# An antibody Fv against Gem-associated protein 7

The surface covered by this antibody ran from a helix, through a histidine-bearing loop, onto neighbouring strands where small polar side chains lay among leucines and charged residues. It belonged to Gem-associated protein 7 from butterflies (Papilionoidea), and the sequence used may represent only one domain.

Target sequence: MKSESNDDQLSSKQDARAKLRESFLKAVNSLHGESCSIFTYEQSKLTGTFSSWKPDGSEVLIHDMKTPANIVMTSALLRTPDILAIQFDNPVVLKI

Starting design: VH: QVQLQESGPGLVKPSQTLSLTCSFSGFSSSTNSPGIGWIRQPSGKGLEWLAYIPSRGKIYYNPSLKSRLTISKDTSKNQVSLKITSVTAADTAVYFCARSIFKAFDYWGQGTLVTVSS VL: DIQMTQSTSSLSASVGDRVTITCRASQRISGYLAWYQQKPGKAVKLLIYYASSLQSGVPSRFSGSGSGTDYTLTISSLQQEDFATYFCQQGFSSPYTFGQGTKLEIK

Modelled complex:
């Protein structure tokens, strides 16, 4: 017979949120190869090819990233807190 | 369950085109699906990445072979094909297809041996 | 291109040993590192992705660590079925390159 304390219930909810986040990031990582624009809180628009979003959600890897100054970076890491939005050039469908 | 299987000719003569097919199940090749890569291994040697095709978007090729490689997909059949033109003995290897996610290859086929010989 | 170097091509160990296998990238790869196990006649098996994330179905005795250019695979208590060849692979920048492999042999 199972019983849960308040601490066990909080831990179970935290585990469920972590699993949902991982599922979402796994689905987003299927977009490897898609063209996108990245808008930063510094009001820059970057363009490039989406490569990966780390499973812990901390960083996004963009390939062939072009800055407004027309500098191209073959591989660029963007910290997630610096990103306002990522806009994909083509409509995407995520299966969660 | 995710499964991948390579098929190929076994034996190819020098200067000909090598054609390989990866058939997979347990996931779709439609949009927003994980992509497929090709990797090869010469006998007793290491692994060499050849190409990656996403469900949609940029195709990546190993630049050391880029002029000879073509990767394509048939979404209706859940198949990915790789062609290597103008083969030589250096192209003799076991060829693998593998599903890619998180910048790694999480499921691999068992491989198919291709021998380039006169 | 990013070169992946496994300086040890062969390593002998006994069942129960703690084993480490090292891999070095020629430039920073920011944790985009995977470890694979290959046995003759078997499909290649992913063990670790993103340097330290354990693939589903892989025993917890396997672990990965490292950052920047230096990465390790550790087997905490070697089992009979762990004798195999181990490869690292970087996923940071195309071409996605593999190390030369480290063969783990029974002592």
């Amino acid at each position: 017979m199972k019983s849960e304390s308040n601490d066990d219930q909080l831990s179970s909810k935290q585990d469920a949120r972590a699993k949902l986040r991982e599922s979402f990031l796994k689905a987003v990582n299927s977009l490897h190869g898609e063209s996108c624009s990245i808008f930063t809180y510094e009001q820059s628009k970057l363009t490039g090819t989406f490569s990966s979003w780390k499973p812990d959600g901390s960083e996004v890897l963009i390939h062939d990233m072009k800055t407004p100054a027309n500098i191209v970076m073959t591989s660029a890491l963007l910290r997630t807190p610096d990103i306002l939005a990522i806009q994909f050039d083509n409509p995407v469908v995520l299966k969660i | 369950q995710v499964q991948l299987q390579e098929s190929g000719p076994g034996l190819v003569k020098p200067s000909q085109t090598l054609s390989l097919t990866c058939s997979f199940s347990g996931f779709s090749s439609s949009t927003n699906s994980p992509g497929i890569g090709w990797i090869r291994q010469p006998s007793g040697k290491g692994l060499e990445w050849l190409a990656y095709i996403p469900s949609r978007g940029k195709i990546y090729y190993n630049p050391s072979l880029k002029s000879r490689l073509t990767i394509s997909k048939d979404t209706s059949k859940n198949q990915v094909s790789l062609k290597i033109t103008s083969v030589t003995a250096a192209d003799t290897a076991v060829y693998f297809c593998a599903r890619s996610i998180f910048k790694a290859f999480d499921y691999w086929g068992q491989g198919t041996l291709v021998t380039v010989s006169s | 291109d990013i070169q992946m170097t496994q300086s040890t091509s062969s390593l002998s160990a006994s069942v129960g040993d703690r084993v480490t296998i090292t891999c070095r990238a020629s430039q920073r790869i920011s944790g985009y590192l995977a470890w694979y196990q290959q046995k003759p006649g078997k499909a290649v098996k992913l063990l670790i992705y993103y340097a330290s994330s354990l693939q589903s179905g892989v025993p917890s005795r396997f672990s990965g660590s490292g950052s920047g250019t230096d990465y390790t695979l550790t087997i905490s208590s070697l089992q009979q079925e762990d004798f195999a060849t181990y490869f690292c692979q970087q996923g940071f920048s195309s071409p996605y390159t593999f190390g030369q492999g480290t063969k783990l042999e029974i002592k």

All structures and changes in binding were computed, with none measured. Binder residues carry the prefix H: (heavy chain) or L: (light chain), while target residues have none, so H32 is the target's histidine. Numbering is sequential along each chain and follows no antibody scheme. Each mutant was built from, and compared with, the best design so far, called the working design.

## H:F102D and L:Y49F

The mutant combining H:F102D and L:Y49F ranked far worse than the starting design. H:F102, in CDR-H3, had rested against L25, K26, N29 and P55, whereas framework residue L:Y49 only grazed P55. The mutant could not be placed reliably. Exchanging a well-packed ring for a short carboxylate was the likelier cause, although the edits were not separated.

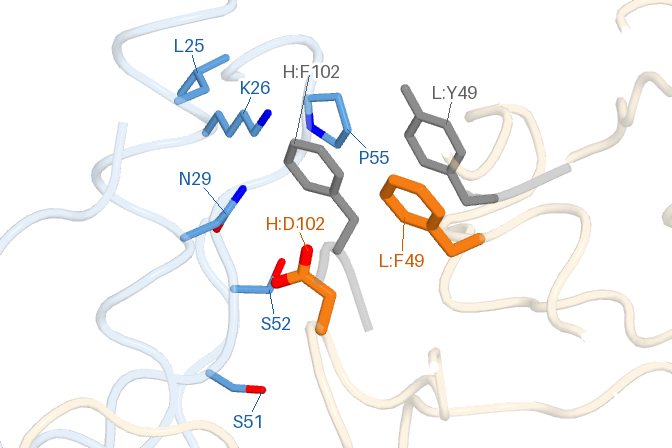
H:F102D and L:Y49F near L25, K26, N29 and P55, with old side chains gray, new ones orange and target residues blue. Only one of the repeated predictions is pictured each time, with dashes for its possible hydrogen bonds; the text counts only contacts that most of the models share.

## H:S100N and H:K103R

Together, H:S100N and H:K103R in CDR-H3 were predicted to tighten binding, and both entered the working design. Asparagine formed a hydrogen bond to H32 where serine had made no lasting contact. Lysine had lain against H32 and S52 and bonded to S51; arginine instead bonded to H32 and stretched across S51, S52 and L61. H:Y52 also gained a bond to the H32 backbone. Fuller engagement of the histidine plausibly outweighed the hydrogen bonds lost at S30 and K54.

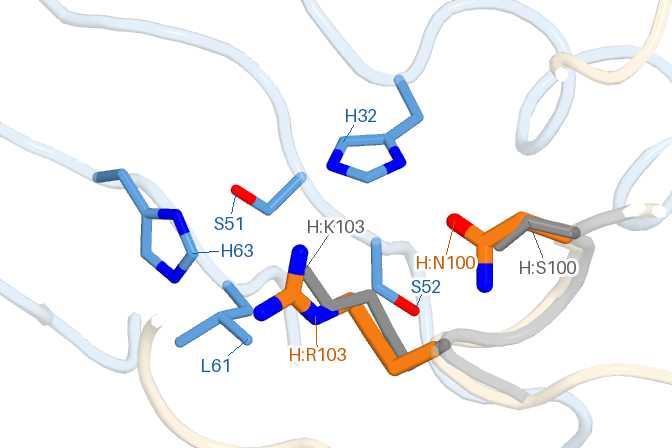
H:S100N and H:K103R with H32, S51, S52 and L61.

## H:Y60R

H:Y60R, in CDR-H2, was predicted to be very harmful. The tyrosine had formed a hydrogen bond to H63, and with arginine no dependable binding mode emerged. Arginine can also donate hydrogen bonds, so its charge or the missing rigid ring may have been the difficulty.

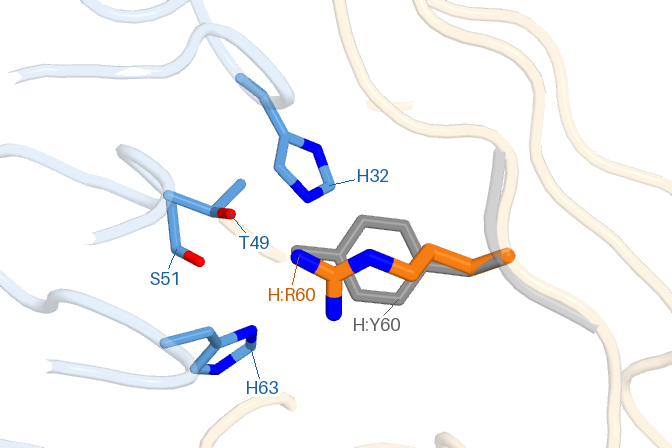
H:Y60R overlaid on the working design's pose, near H32, T49, S51 and H63.

## H:S33D, H:R56K and H:K58Y

With H:S33D, H:R56K and H:K58Y, the Fv was predicted to bind much more weakly. H:S33 had merely brushed S30, but the other residues, both in CDR-H2, had formed salt bridges: H:R56 with E34 and H:K58 with D64. The mutant's placement was uncertain. Tyrosine removed a positive charge and aspartate added a negative one, which probably suited this acidic patch poorly.

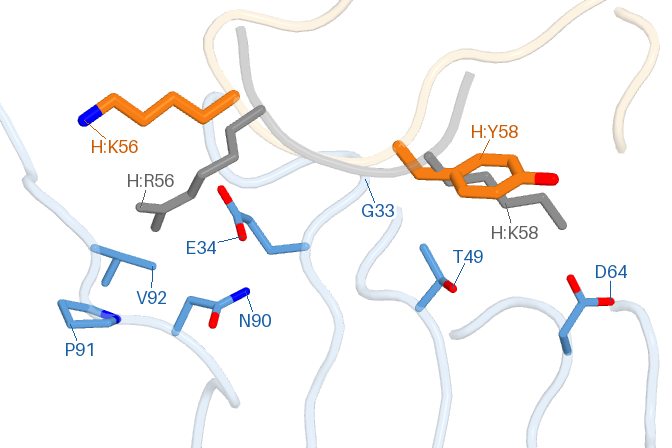
H:R56K and H:K58Y with G33, E34, T49, D64 and P91.

## H:Y60R and L:F92I

Pairing H:Y60R with L:F92I gave a mutant that ranked far worse. L:F92, in CDR-L3, had covered L61, S75 and L77 while its backbone bonded to H63. No trustworthy complex showed what isoleucine did there. Because H:Y60R alone had been so damaging, the result said little about the light-chain edit.

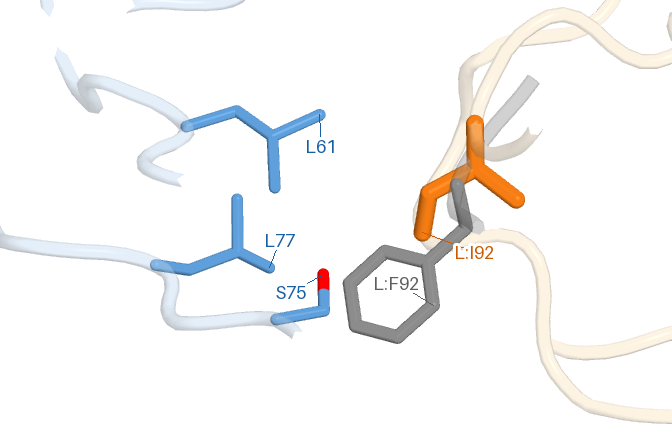
L:F92I beside L61, S75 and L77.

## H:F102Y, L:Y32N and L:S93G

Much weaker binding was predicted for H:F102Y, L:Y32N and L:S93G together. The first added a hydroxyl to the ring lying against the helix, the second removed a CDR-L1 ring from L61 and L77, and the third put a flexible glycine near H63 and S75. Poorer nonpolar packing was a reasonable inference, but without a reliable structure the blame could not be divided.

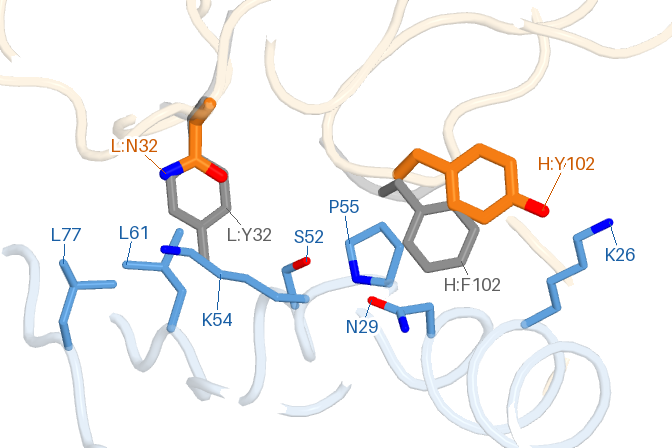
H:F102Y and L:Y32N overlaid on the working design's pose, with K26, N29, P55, L61 and L77.

## H:Y52Q, H:F102V and H:R103P

The combination of H:Y52Q, H:F102V and H:R103P ranked worse. Glutamine kept a hydrogen bond to H32 but lacked the tyrosine's packing. Valine touched H32 and S52, leaving the helix patch that phenylalanine had covered, and proline retained none of the arginine's contacts. New contacts from H:Y60 and L:S93 apparently could not compensate.

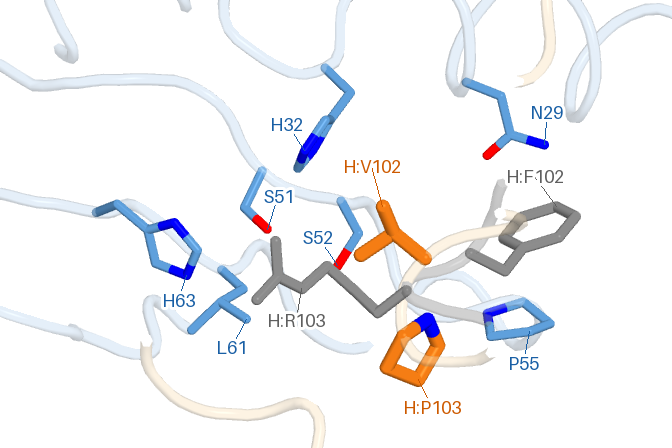
H:F102V and H:R103P among N29, H32, S51, S52, P55 and L61.

## H:S33N and H:S55T

H:S33N with H:S55T was predicted to be harmful. Both serines had been in glancing contact with S30; asparagine remained so, while threonine made no persistent contact. Nearby, H:N32 lost its hold on V93 and H:Y52 its bond to the H32 backbone. The bulkier side chains may have disturbed their loops.

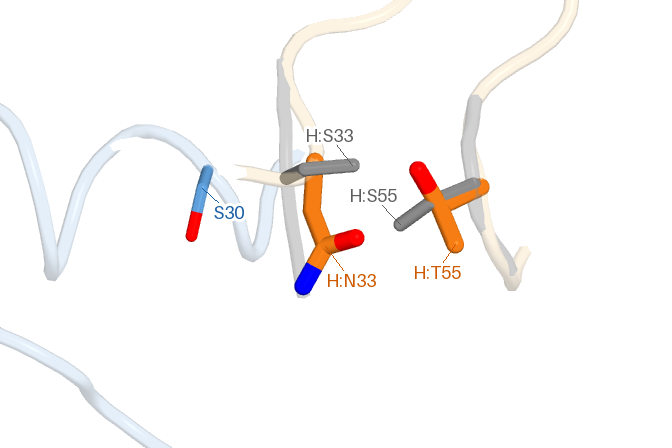
H:S33N and H:S55T near S30.

## H:N32L, L:S93M and L:Y96L

The mutant carrying H:N32L, L:S93M and L:Y96L was predicted to bind more weakly. In CDR-H1, leucine lay against S30, L31, V93 and L94 but could not reproduce the asparagine's hydrogen bond to the V93 backbone. Methionine only skimmed the target, L:Y96L removed a faint contact with H32, and H:Y60 lost its bond to H63. The added hydrocarbon seemed a poor exchange for these polar contacts.

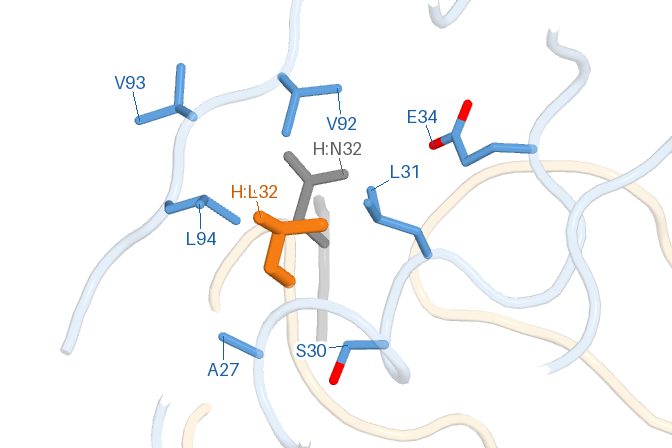
H:N32L with S30, L31, V92, V93 and L94.

## H:R103Q

H:R103Q was predicted to be harmless, but offered no gain and was not kept. Glutamine covered S51, S52 and L61 as arginine had, and bonded to the S51 backbone in place of H32, which found a partner in L:Y96. A positive charge therefore appeared unnecessary at this position.

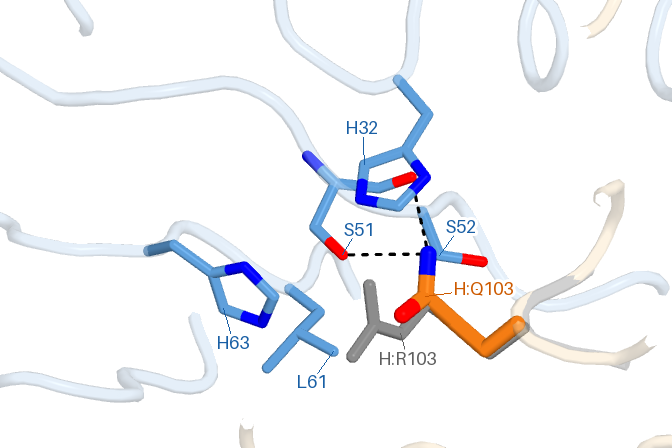
H:R103Q beside H32, S51, S52 and L61.

## L:Y96K

The single edit L:Y96K, in CDR-L3, ranked worse. Tyrosine and lysine alike scarcely reached H32, and the only other change was an added bond from the H:N32 backbone to S30. The contacts did not explain the decline.

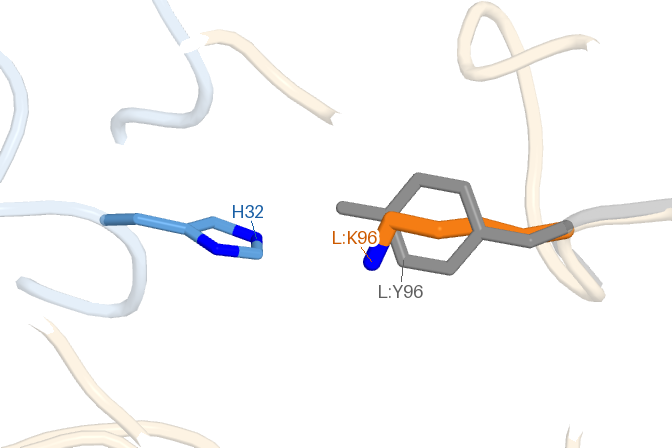
L:Y96K next to H32.

## L:S52N, L:S93D and L:S94R

Introducing L:S52N, L:S93D and L:S94R was predicted to be very harmful. Of the serines, only L:S93 had been in even light contact with the target, at H63 and S75. The mutant had no well-defined placement, so the cause remained open; altered loop shape or charge were possibilities.

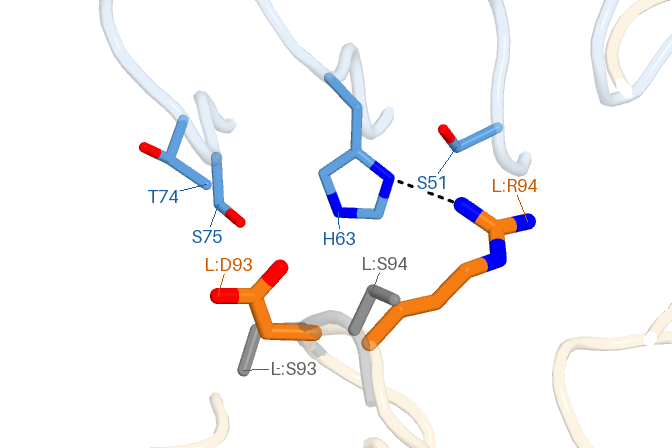
L:S93D and L:S94R near S51, H63, T74 and S75.

## H:R56K, H:R103F and L:S53D

The mutant with H:R56K, H:R103F and L:S53D ranked far worse. H:R56 had reached both E34 and the P91 backbone, an arrangement harder for lysine's single amino group. Phenylalanine brought a rigid ring to the partly polar site around S51 and S52, while L:S53 had made no regular contact. No reliable complex was obtained, and any of the edits could have contributed.

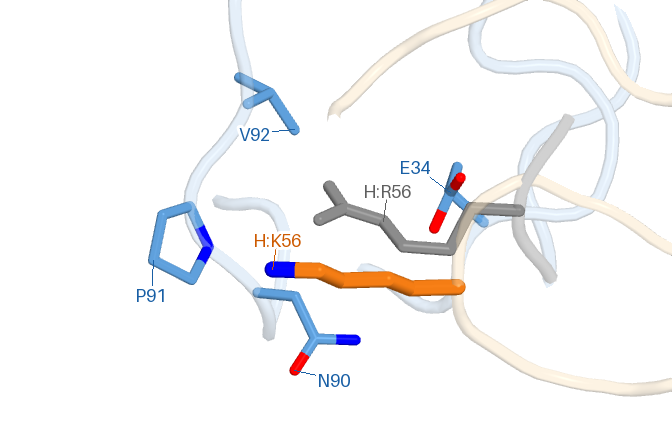
H:R56K with E34, N90, P91 and V92.

## L:F92I, L:S93D and L:S94H

With L:F92I, L:S93D and L:S94H, the Fv was predicted to bind more tightly and became the working design. Isoleucine covered less than phenylalanine but kept the L61 contact and the backbone bond to H63. Aspartate formed a hydrogen bond to S75 and histidine settled against H63, where the serines had offered little. These gains apparently outweighed lost heavy-chain contacts with H32, T49 and H63. L:F92I and L:S93D had each appeared in much poorer mutants, a reminder that a group's result need not apply to each member.

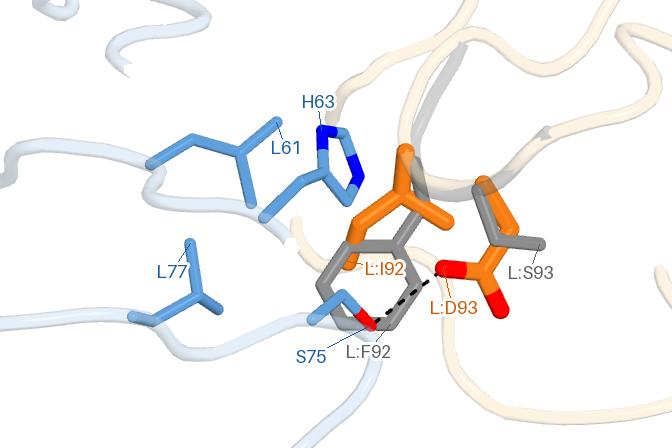
L:F92I and L:S93D with L61, H63, S75 and L77.

## H:Y52E

H:Y52E, in CDR-H2, ranked about the same and was not carried forward. Glutamate gave up all the tyrosine's contacts with H32. However, the H:G35 backbone bonded to that histidine and H:P54 closed against H32 and G33, suggesting that neighbours could make up for the missing ring.

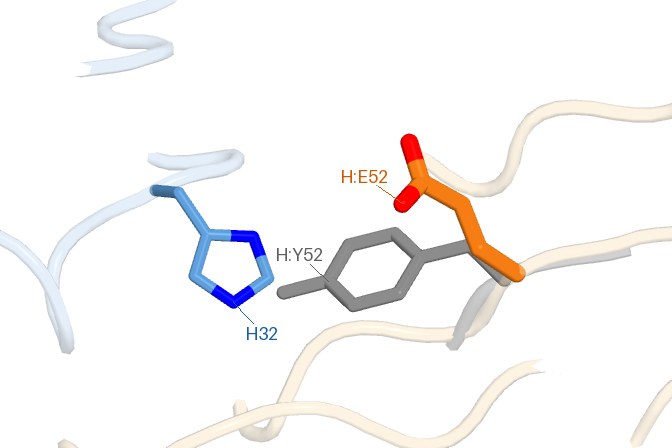
H:Y52E beside H32.

## H:G35S

H:G35S, in CDR-H1, was predicted to be helpful and joined the working design. Glycine had made no stable contact, whereas serine touched H32 and formed a hydrogen bond to it. H:P54 also met H32 and G33, and H:Y60 bonded to D64, although H:N32 lost its packing on L31, V92 and V93. A small hydroxyl side chain seemed to fit the space beside the histidine.

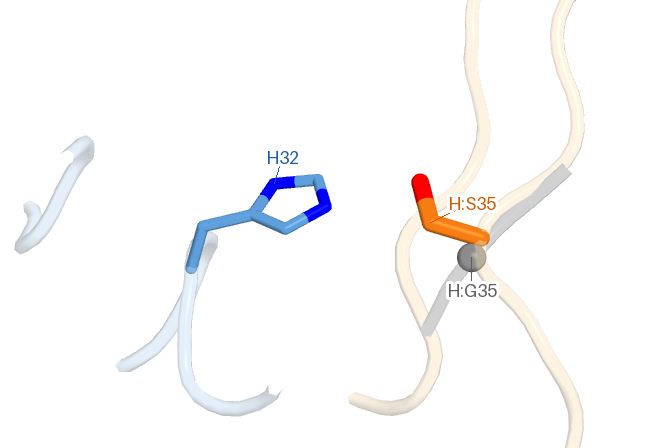
H:G35S next to H32.

## The final design and what the predictions favored

The best design carried H:G35S, H:S100N, H:K103R, L:F92I, L:S93D and L:S94H. It ranked far better than the start, and its interface was predicted with confidence.

Final design: VH: QVQLQESGPGLVKPSQTLSLTCSFSGFSSSTNSPSIGWIRQPSGKGLEWLAYIPSRGKIYYNPSLKSRLTISKDTSKNQVSLKITSVTAADTAVYFCARNIFRAFDYWGQGTLVTVSS VL: DIQMTQSTSSLSASVGDRVTITCRASQRISGYLAWYQQKPGKAVKLLIYYASSLQSGVPSRFSGSGSGTDYTLTISSLQQEDFATYFCQQGIDHPYTFGQGTKLEIK

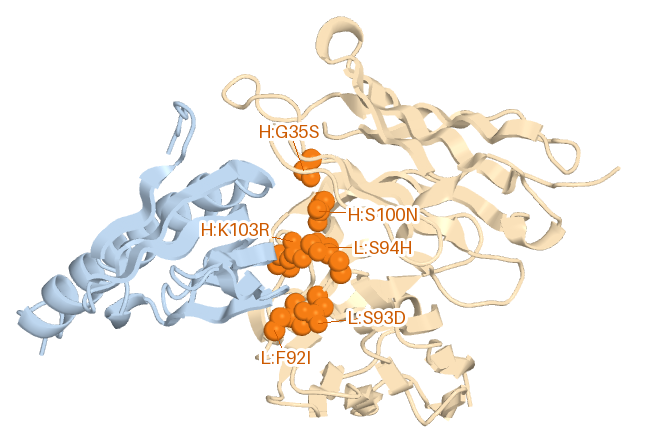
The whole final complex, with the target pale blue, the binder pale orange and side chains that differ from the start as orange spheres.

The predictions favored surrounding H32, whose ring can donate or accept hydrogen bonds, with polar partners and close packing. In the final model, H:S35 and the H:N100 backbone supplied the bonds, and H:Y52 and H:P54 added packing. The acidic E34 and D64 were matched by the basic H:R56 and H:K58, with H:Y60 also bonding to D64.

Aromatic rings covered much of the rest: H:F102 on the helix at K26 and N29, L:Y50 on K54 and P55, and L:Y32 on K54, L61 and L77. Position H:103 accepted a long polar side chain, either arginine or glutamine. Along the strands, L:I92, L:D93 and L:H94 were favored as a set, offering hydrocarbon to L77, an acceptor to S75 and a ring to H63.

The clearest things to avoid were arginine at H:60 and lysine at L:96, each predicted to be harmful alone. With less certainty, because those edits came in groups, the predictions also favored keeping H:F102, H:R56, H:K58 and L:Y32, and leaving H:S33 and H:S55 small.